Q: The target is a bacterial stress-response A/B barrel domain-containing protein, with this sequence: MSIRHIVLWKLAADDADTRALHAEQIADKLLALREVVTEIDHIEVGRNVVNPQSNWDVALVSEFADAAALERYQVHPAHQEVAAFVRSVVAERSCVDYPF

The starting design is a 94-residue minibinder: SEEEKMQELRELAIEAAKKDDLESAIAYLWMLADYLPMSQKVFQKFFFLVMAIKDKDTELARKLYEELKDKIDPFMVETLLEVIEIVEENKKKQ

This is the structural model for those sequences.
Amino acid sequence: MSIRHIVLWKLAADDADTRALHAEQIADKLLALREVVTEIDHIEVGRNVVNPQSNWDVALVSEFADAAALERYQVHPAHQEVAAFVRSVVAERSCVDYPF
Amino acid sequence: SEEEKMQELRELAIEAAKKDDLESAIAYLWMLADYLPMSQKVFQKFFFLVMAIKDKDTELARKLYEELKDKIDPFMVETLLEVIEIVEENKKKQ
């Protein structure tokens, strides 16, 4: 059963220029994983463009062949480094994984 | 248990560092950090410390270690020091 992995983040920085930089870095680093982690069947990263006072800032939508593939992605060294970078610049994280 | 997983991750990080496989070593450190709460500001400095380890910049790693050792869980403090020492020893073999 294929798995859709969705993550939302709220950036930690208050400064608009820093927030824009961090959002760009998150997107670039996550999208680069497509070239390295073969388990990724689909990956897209979006930035929030409406209701900035109420909405979170960045979304990841990704898809994997099954739960085992998601597990291999999560422990992959390239992903671990990207995840650590993201954690260093975000205030909050939410995640759902569901079959489709 | 969480304690058993944390000990396993520490041992894996140390083993990888001994083999000079720093990409694996730091990946295990990232996973270990998931079990150990840190504020965002503390984690940001921790991130730079681990990247210094990856780059074999052990002087920077030690500087950041001194700034962090009183602010993070002793389990991680002990693990970081051992990894730093291993990297320093491996550099002497160059």

Where does it sit on the target?

A: Its second and third helices lie against a mostly helical stretch, from target Val75 to Val90, with target Ala12 in a nearby loop. All structures and binding effects here are computed predictions, not measurements.

Q: Round 1 is p.Phe43Gly, in binder helix 3. Does it help or harm binding?

A: It harms predicted binding severely. Binder Phe43 rests against target Ala84, Arg87 and Ser88. Glycine removes that ring and may also loosen the helix, and no reliable binding pose emerges.

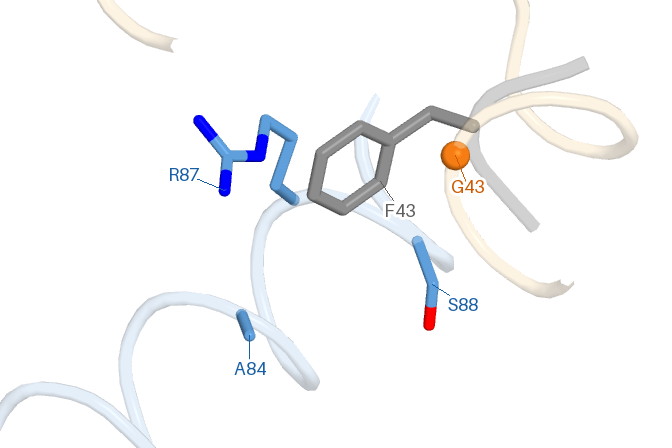
The p.Phe43Gly site, with the old side chain in gray, the new residue in orange, and target Ala84, Arg87 and Ser88 in blue. Dashes in these pictures mark polar contacts in a single prediction; a bond that most other predictions lack is treated as absent in the text.

Q: Does p.Phe43Glu hurt or help in round 2?

A: It hurts badly in the prediction. Glutamate could in principle pair with target Arg87, but the binder cannot be placed with confidence. A charge probably suits this spot much less than a ring.

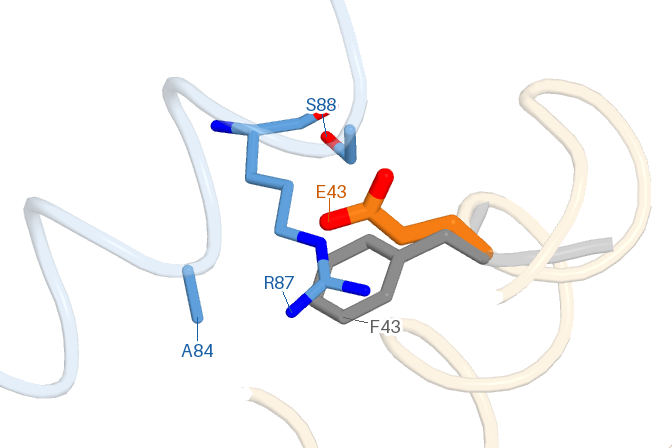
The p.Phe43Glu variant laid onto the parent's pose, beside target Ala84, Arg87 and Ser88.

Q: Round 3 brings p.Trp30Leu, in helix 2. Does it retain, exceed or fall short of the parent's binding?

A: It is predicted to fall short. Binder Trp30 covers target Gln80, Glu81 and Ala84, while leucine leaves the pose uncertain. Being hydrophobic is apparently not enough here.

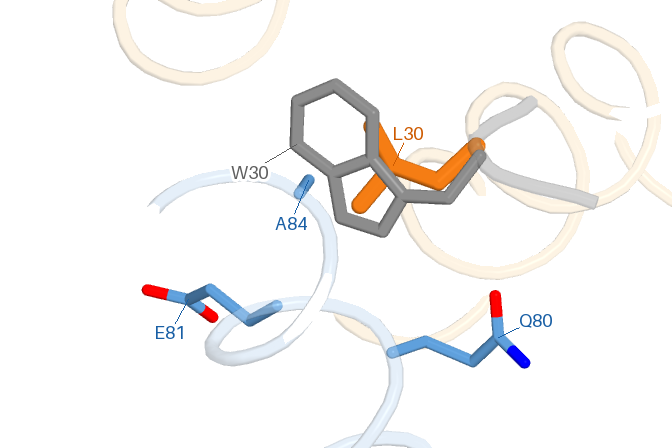
The p.Trp30Leu substitution with target Gln80, Glu81 and Ala84.

Q: In round 4, does p.Phe43Asp undermine or build on what the parent does well?

A: It greatly undermines modelled binding, and no dependable arrangement emerges. Short, charged aspartate probably cannot replace the ring's packing across target Ala84, Arg87 and Ser88.

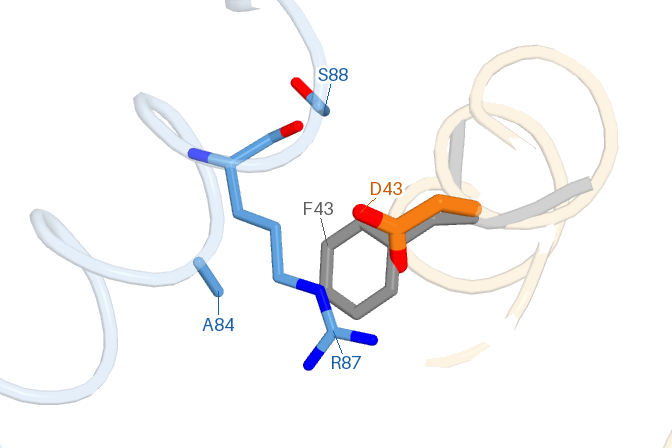
The p.Phe43Asp variant overlaid on the parent's pose, with target Ala84, Arg87 and Ser88.

Q: Does round 5, p.Phe43Gln, strengthen or weaken the complex?

A: It weakens the predicted complex sharply, again leaving the pose unresolved. Glutamine is neutral, so negative charge alone cannot explain the losses at this position. The missing ring is the likelier common cause.

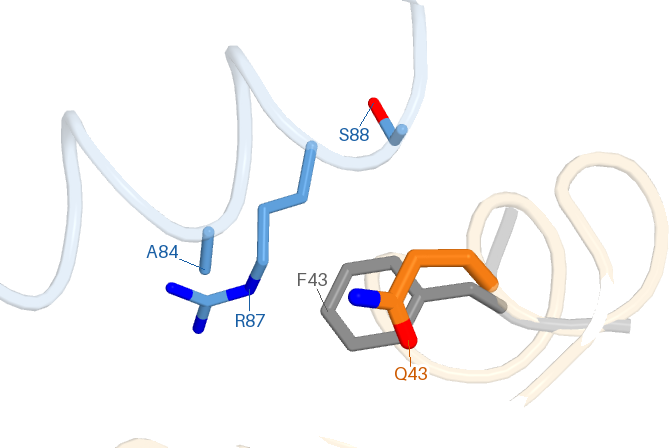
The p.Phe43Gln substitution beside target Ala84, Arg87 and Ser88.

Q: Tell me plainly whether p.Phe43Tyr helps or harms in round 6.

A: It helps predicted binding and joins the parent. Tyrosine keeps an aromatic ring against the same target residues, Ala84, Arg87 and Ser88. Its hydroxyl may suit these partly polar surroundings, though no new contact explains the gain.

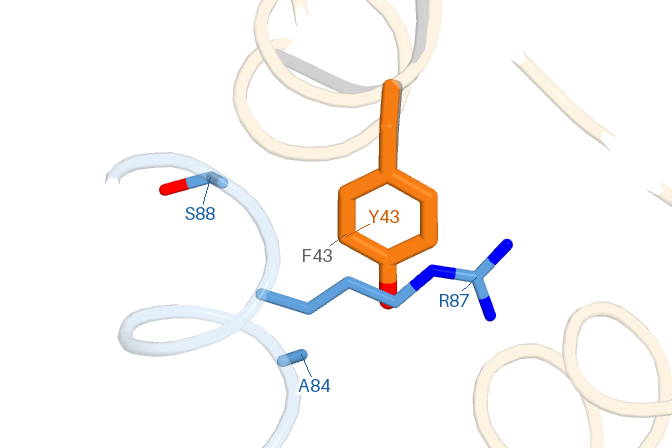
The p.Phe43Tyr substitution with target Ala84, Arg87 and Ser88.

Q: For round 7, say whether p.Met51His, in helix 3, hurts or helps.

A: It is expected to hurt a great deal. Binder Met51 lies against target Glu81, and with histidine there is no trustworthy pose. A rigid, polar ring may fit poorly where a flexible, nonpolar chain sits.

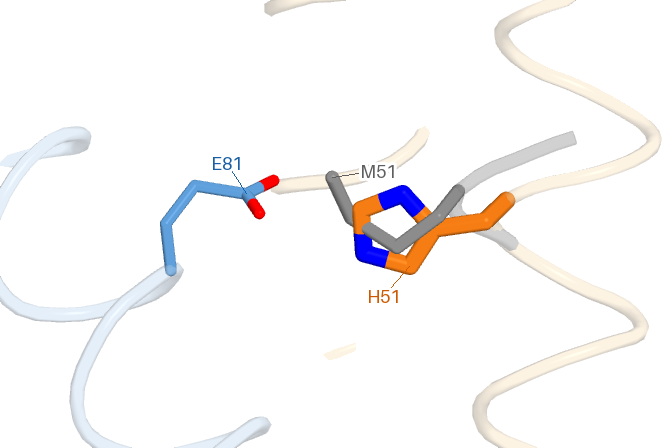
The p.Met51His substitution beside target Glu81.

Q: Does p.Ile26Gln, in helix 2, match, exceed or trail the parent in round 8?

A: It trails in computed binding. Binder Ile26 only grazes target Glu81, and glutamine only grazes target Pro77 and Glu81. Nearby, binder Ala27 gains contact with target Gln80, while binder Trp30 loses its packing against target Glu81, so the cost may be indirect.

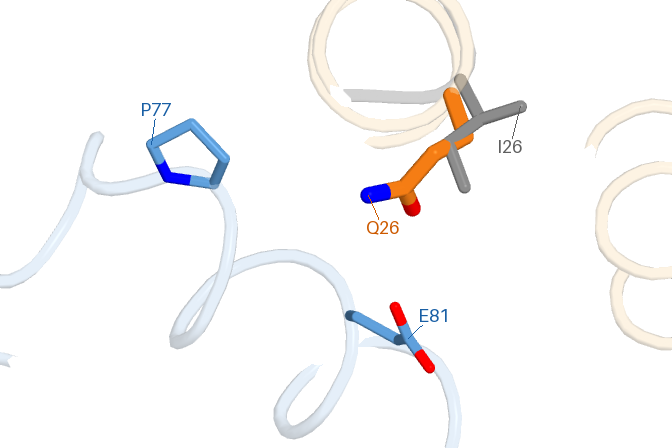
The p.Ile26Gln substitution with target Pro77 and Glu81.

Q: Round 9 is p.Trp30Arg. Does it build on the parent or undermine it?

A: It undermines predicted binding severely. Although target Glu81 offers an opposite charge, the binder finds no convincing placement. The broad ring over target Gln80, Glu81 and Ala84 seems to matter more than a possible salt bridge.

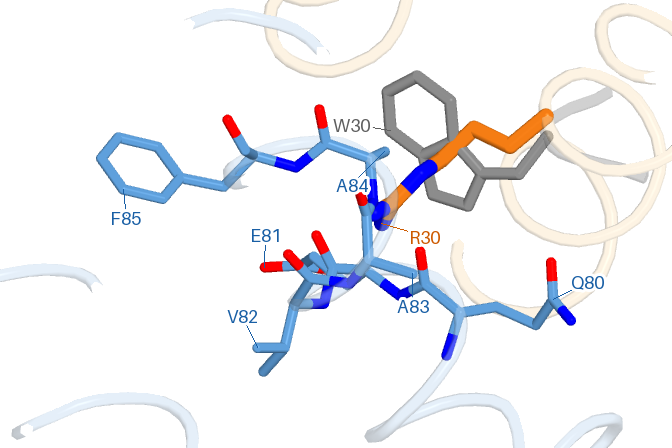
The p.Trp30Arg variant laid onto the parent's pose, along target Gln80 through Phe85.

Q: Is the complex stronger or weaker with p.Met51Tyr in round 10?

A: Much weaker, by prediction. Methionine's contact with target Glu81 gives way to an uncertain pose, perhaps because tyrosine is too bulky and stiff for the space.

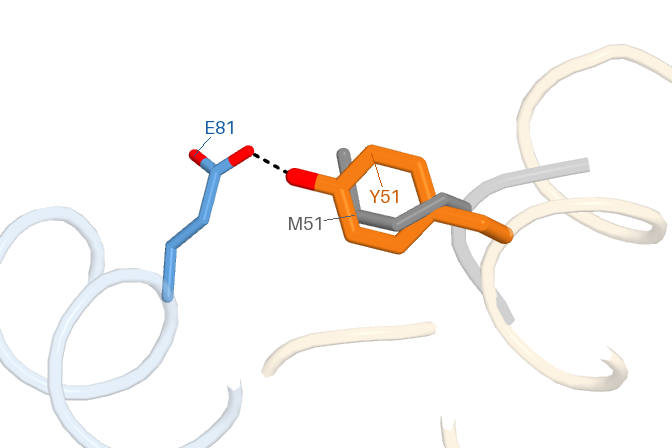
The p.Met51Tyr substitution next to target Glu81.

Q: Does p.Lys54Glu, in helix 3, help or harm in round 11?

A: It harms modelled binding. Binder Lys54 forms a salt bridge with target Glu81. Glutamate puts two negative charges close together, presumably turning attraction into repulsion.

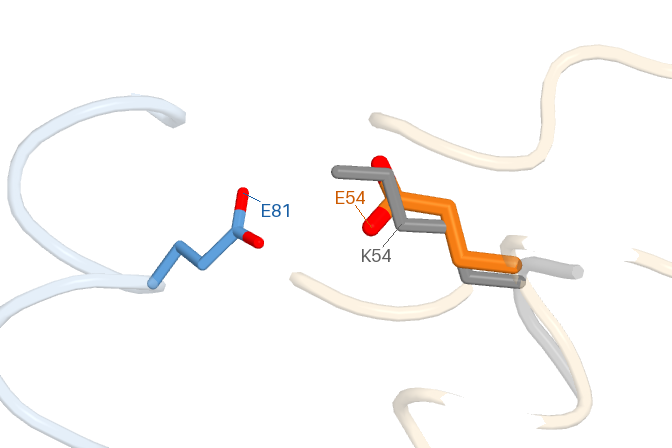
The p.Lys54Glu substitution with target Glu81.

Q: And does p.Asp34Lys, in helix 2, hurt or help in round 12?

A: It hurts predicted binding greatly. Binder Asp34 makes a salt bridge with target Arg87, whereas lysine merely brushes target Gln80 and Arg87. Binder Gln44 also loses a hydrogen bond to the backbone of target Ser88, suggesting that the disturbance spreads.

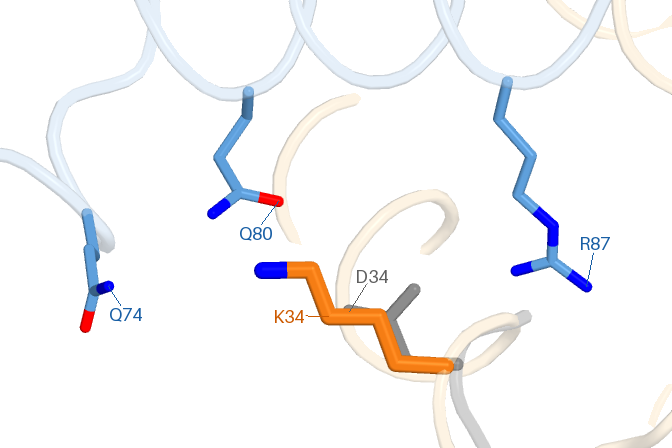
The p.Asp34Lys substitution with target Gln74, Gln80 and Arg87.

Q: In round 13, does p.Gln40Val, in helix 3, retain, exceed or fall short of the parent's binding?

A: It falls short in the prediction. Binder Gln40 leans on target Ala12 and hydrogen-bonds to the backbone of target Ser88. Valine's side chain cannot make that bond and only skims target Ala12, Ser88, Val90 and Ala91. A new backbone hydrogen bond from binder Leu36 to target Arg87 apparently does not compensate.

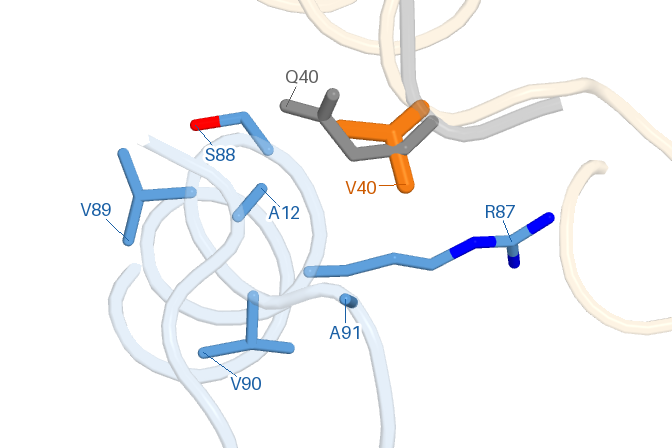
The p.Gln40Val substitution with target Ala12 and Arg87 through Ala91.

Q: Does round 14, p.Phe47Ala in helix 3, undermine the parent's interface or add to it?

A: It undermines the computed interface badly. Binder Phe47 spans target Ala84, Phe85 and Ser88. Alanine probably leaves this largely hydrophobic patch uncovered, and the binder's placement becomes unreliable.

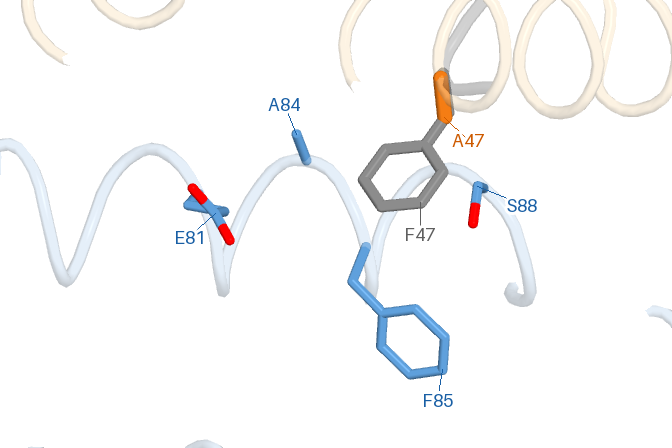
The p.Phe47Ala variant overlaid on the parent's pose, with target Glu81, Ala84, Phe85 and Ser88.

Q: Does p.Met51Arg strengthen or weaken the complex in round 15?

A: It is predicted to weaken it greatly. No clear pose emerges, despite the opposite charge on methionine's neighbor, target Glu81. Together with histidine and tyrosine, this suggests a need for a slim, nonpolar side chain.

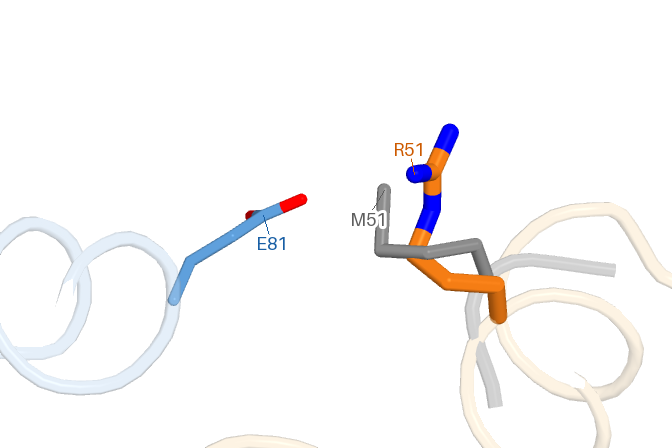
The p.Met51Arg substitution beside target Glu81.

Q: Round 16 is p.Trp30Phe. Does it help or harm?

A: It helps modelled binding and is carried forward alongside binder Tyr43. Phenylalanine stays against target Glu81 and Ala84 but gives up target Gln80, so the contacts alone do not explain the gain. Given leucine and arginine, the position seems to prefer an aromatic ring, with the smaller one fitting better.

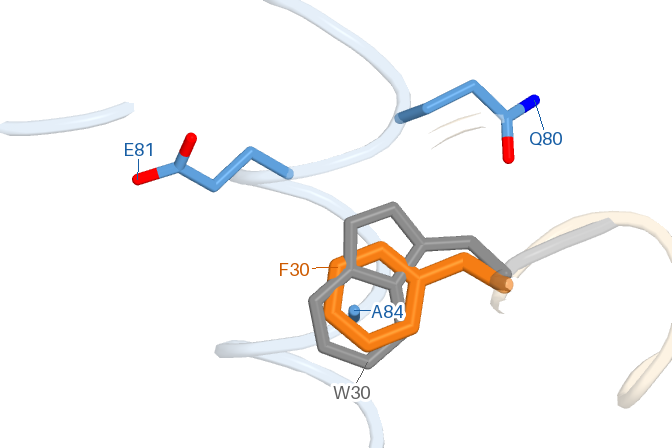
The p.Trp30Phe substitution with target Gln80, Glu81 and Ala84.

Q: Say whether p.Gln40Leu hurts or helps in round 17.

A: It hurts predicted binding. Leucine rests on target Ser88 but loses glutamine's hydrogen bond there and its packing against target Ala12. As with valine, a nonpolar group seems a poor replacement for the amide.

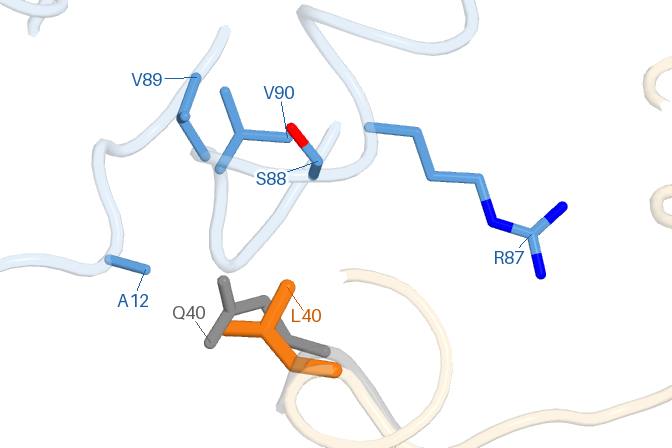
The p.Gln40Leu substitution with target Ala12 and Arg87 through Val90.

Q: Does p.Met31Leu, in helix 2, keep pace with, exceed or fall short of the parent in round 18?

A: Its expected binding falls short. In the parent, Met31 reaches target Val75 and Gln80, while leucine keeps only the latter. The branched chain probably lacks the reach.

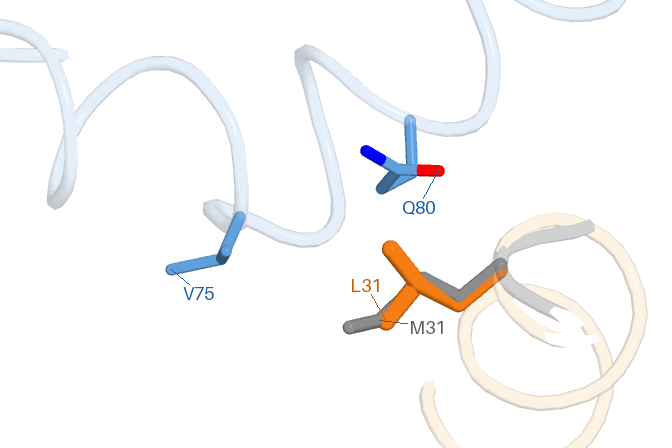
The p.Met31Leu substitution with target Val75 and Gln80.

Q: In round 19, does p.Ser24Tyr, in helix 2, undermine the parent or build on it?

A: It builds on the parent's predicted binding and is kept. Binder Ser24 has no consistent contact with the target, whereas tyrosine settles against target Pro77. Aromatic rings often pack well on proline, which may explain the gain.

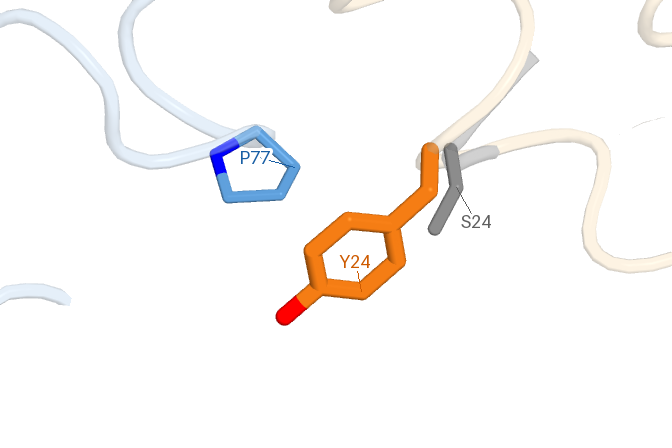
The p.Ser24Tyr substitution beside target Pro77.

Q: Which design comes out best overall?

A: The one combining p.Ser24Tyr, p.Trp30Phe and p.Phe43Tyr. It has a confidently modelled interface and is predicted to bind far better than the start: SEEEKMQELRELAIEAAKKDDLEYAIAYLFMLADYLPMSQKVYQKFFFLVMAIKDKDTELARKLYEELKDKIDPFMVETLLEVIEIVEENKKKQ

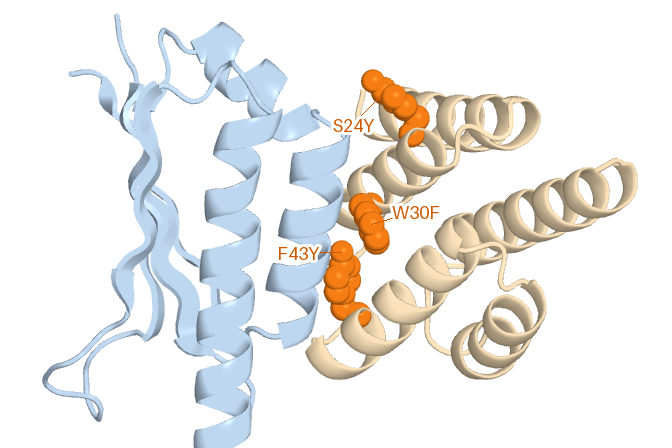
The whole final complex, with the target pale blue, the binder pale orange, and binder Tyr24, Phe30 and Tyr43 as orange spheres.

Q: What does this target want from a binder?

A: The predictions favor aromatic rings at binder positions 30, 43 and 47, gathered around target Ala84, with phenylalanine at 30 and 47 and tyrosine at 43. Binder Tyr24 extends the packing to target Pro77. They also favor flexible methionines, with binder Met31 reaching target Val75 and Gln80, and binder Met51 against target Glu81.

Around that packing, they favor matched polar partners: binder Asp34 with target Arg87, binder Lys54 with target Glu81, and binder Gln40 with the backbone of target Ser88. In the binder, they argue against removing the central rings, reversing either charge, making position 40 nonpolar, or replacing Ile26 with glutamine, Met31 with leucine, or Met51 with a ring or a positive charge.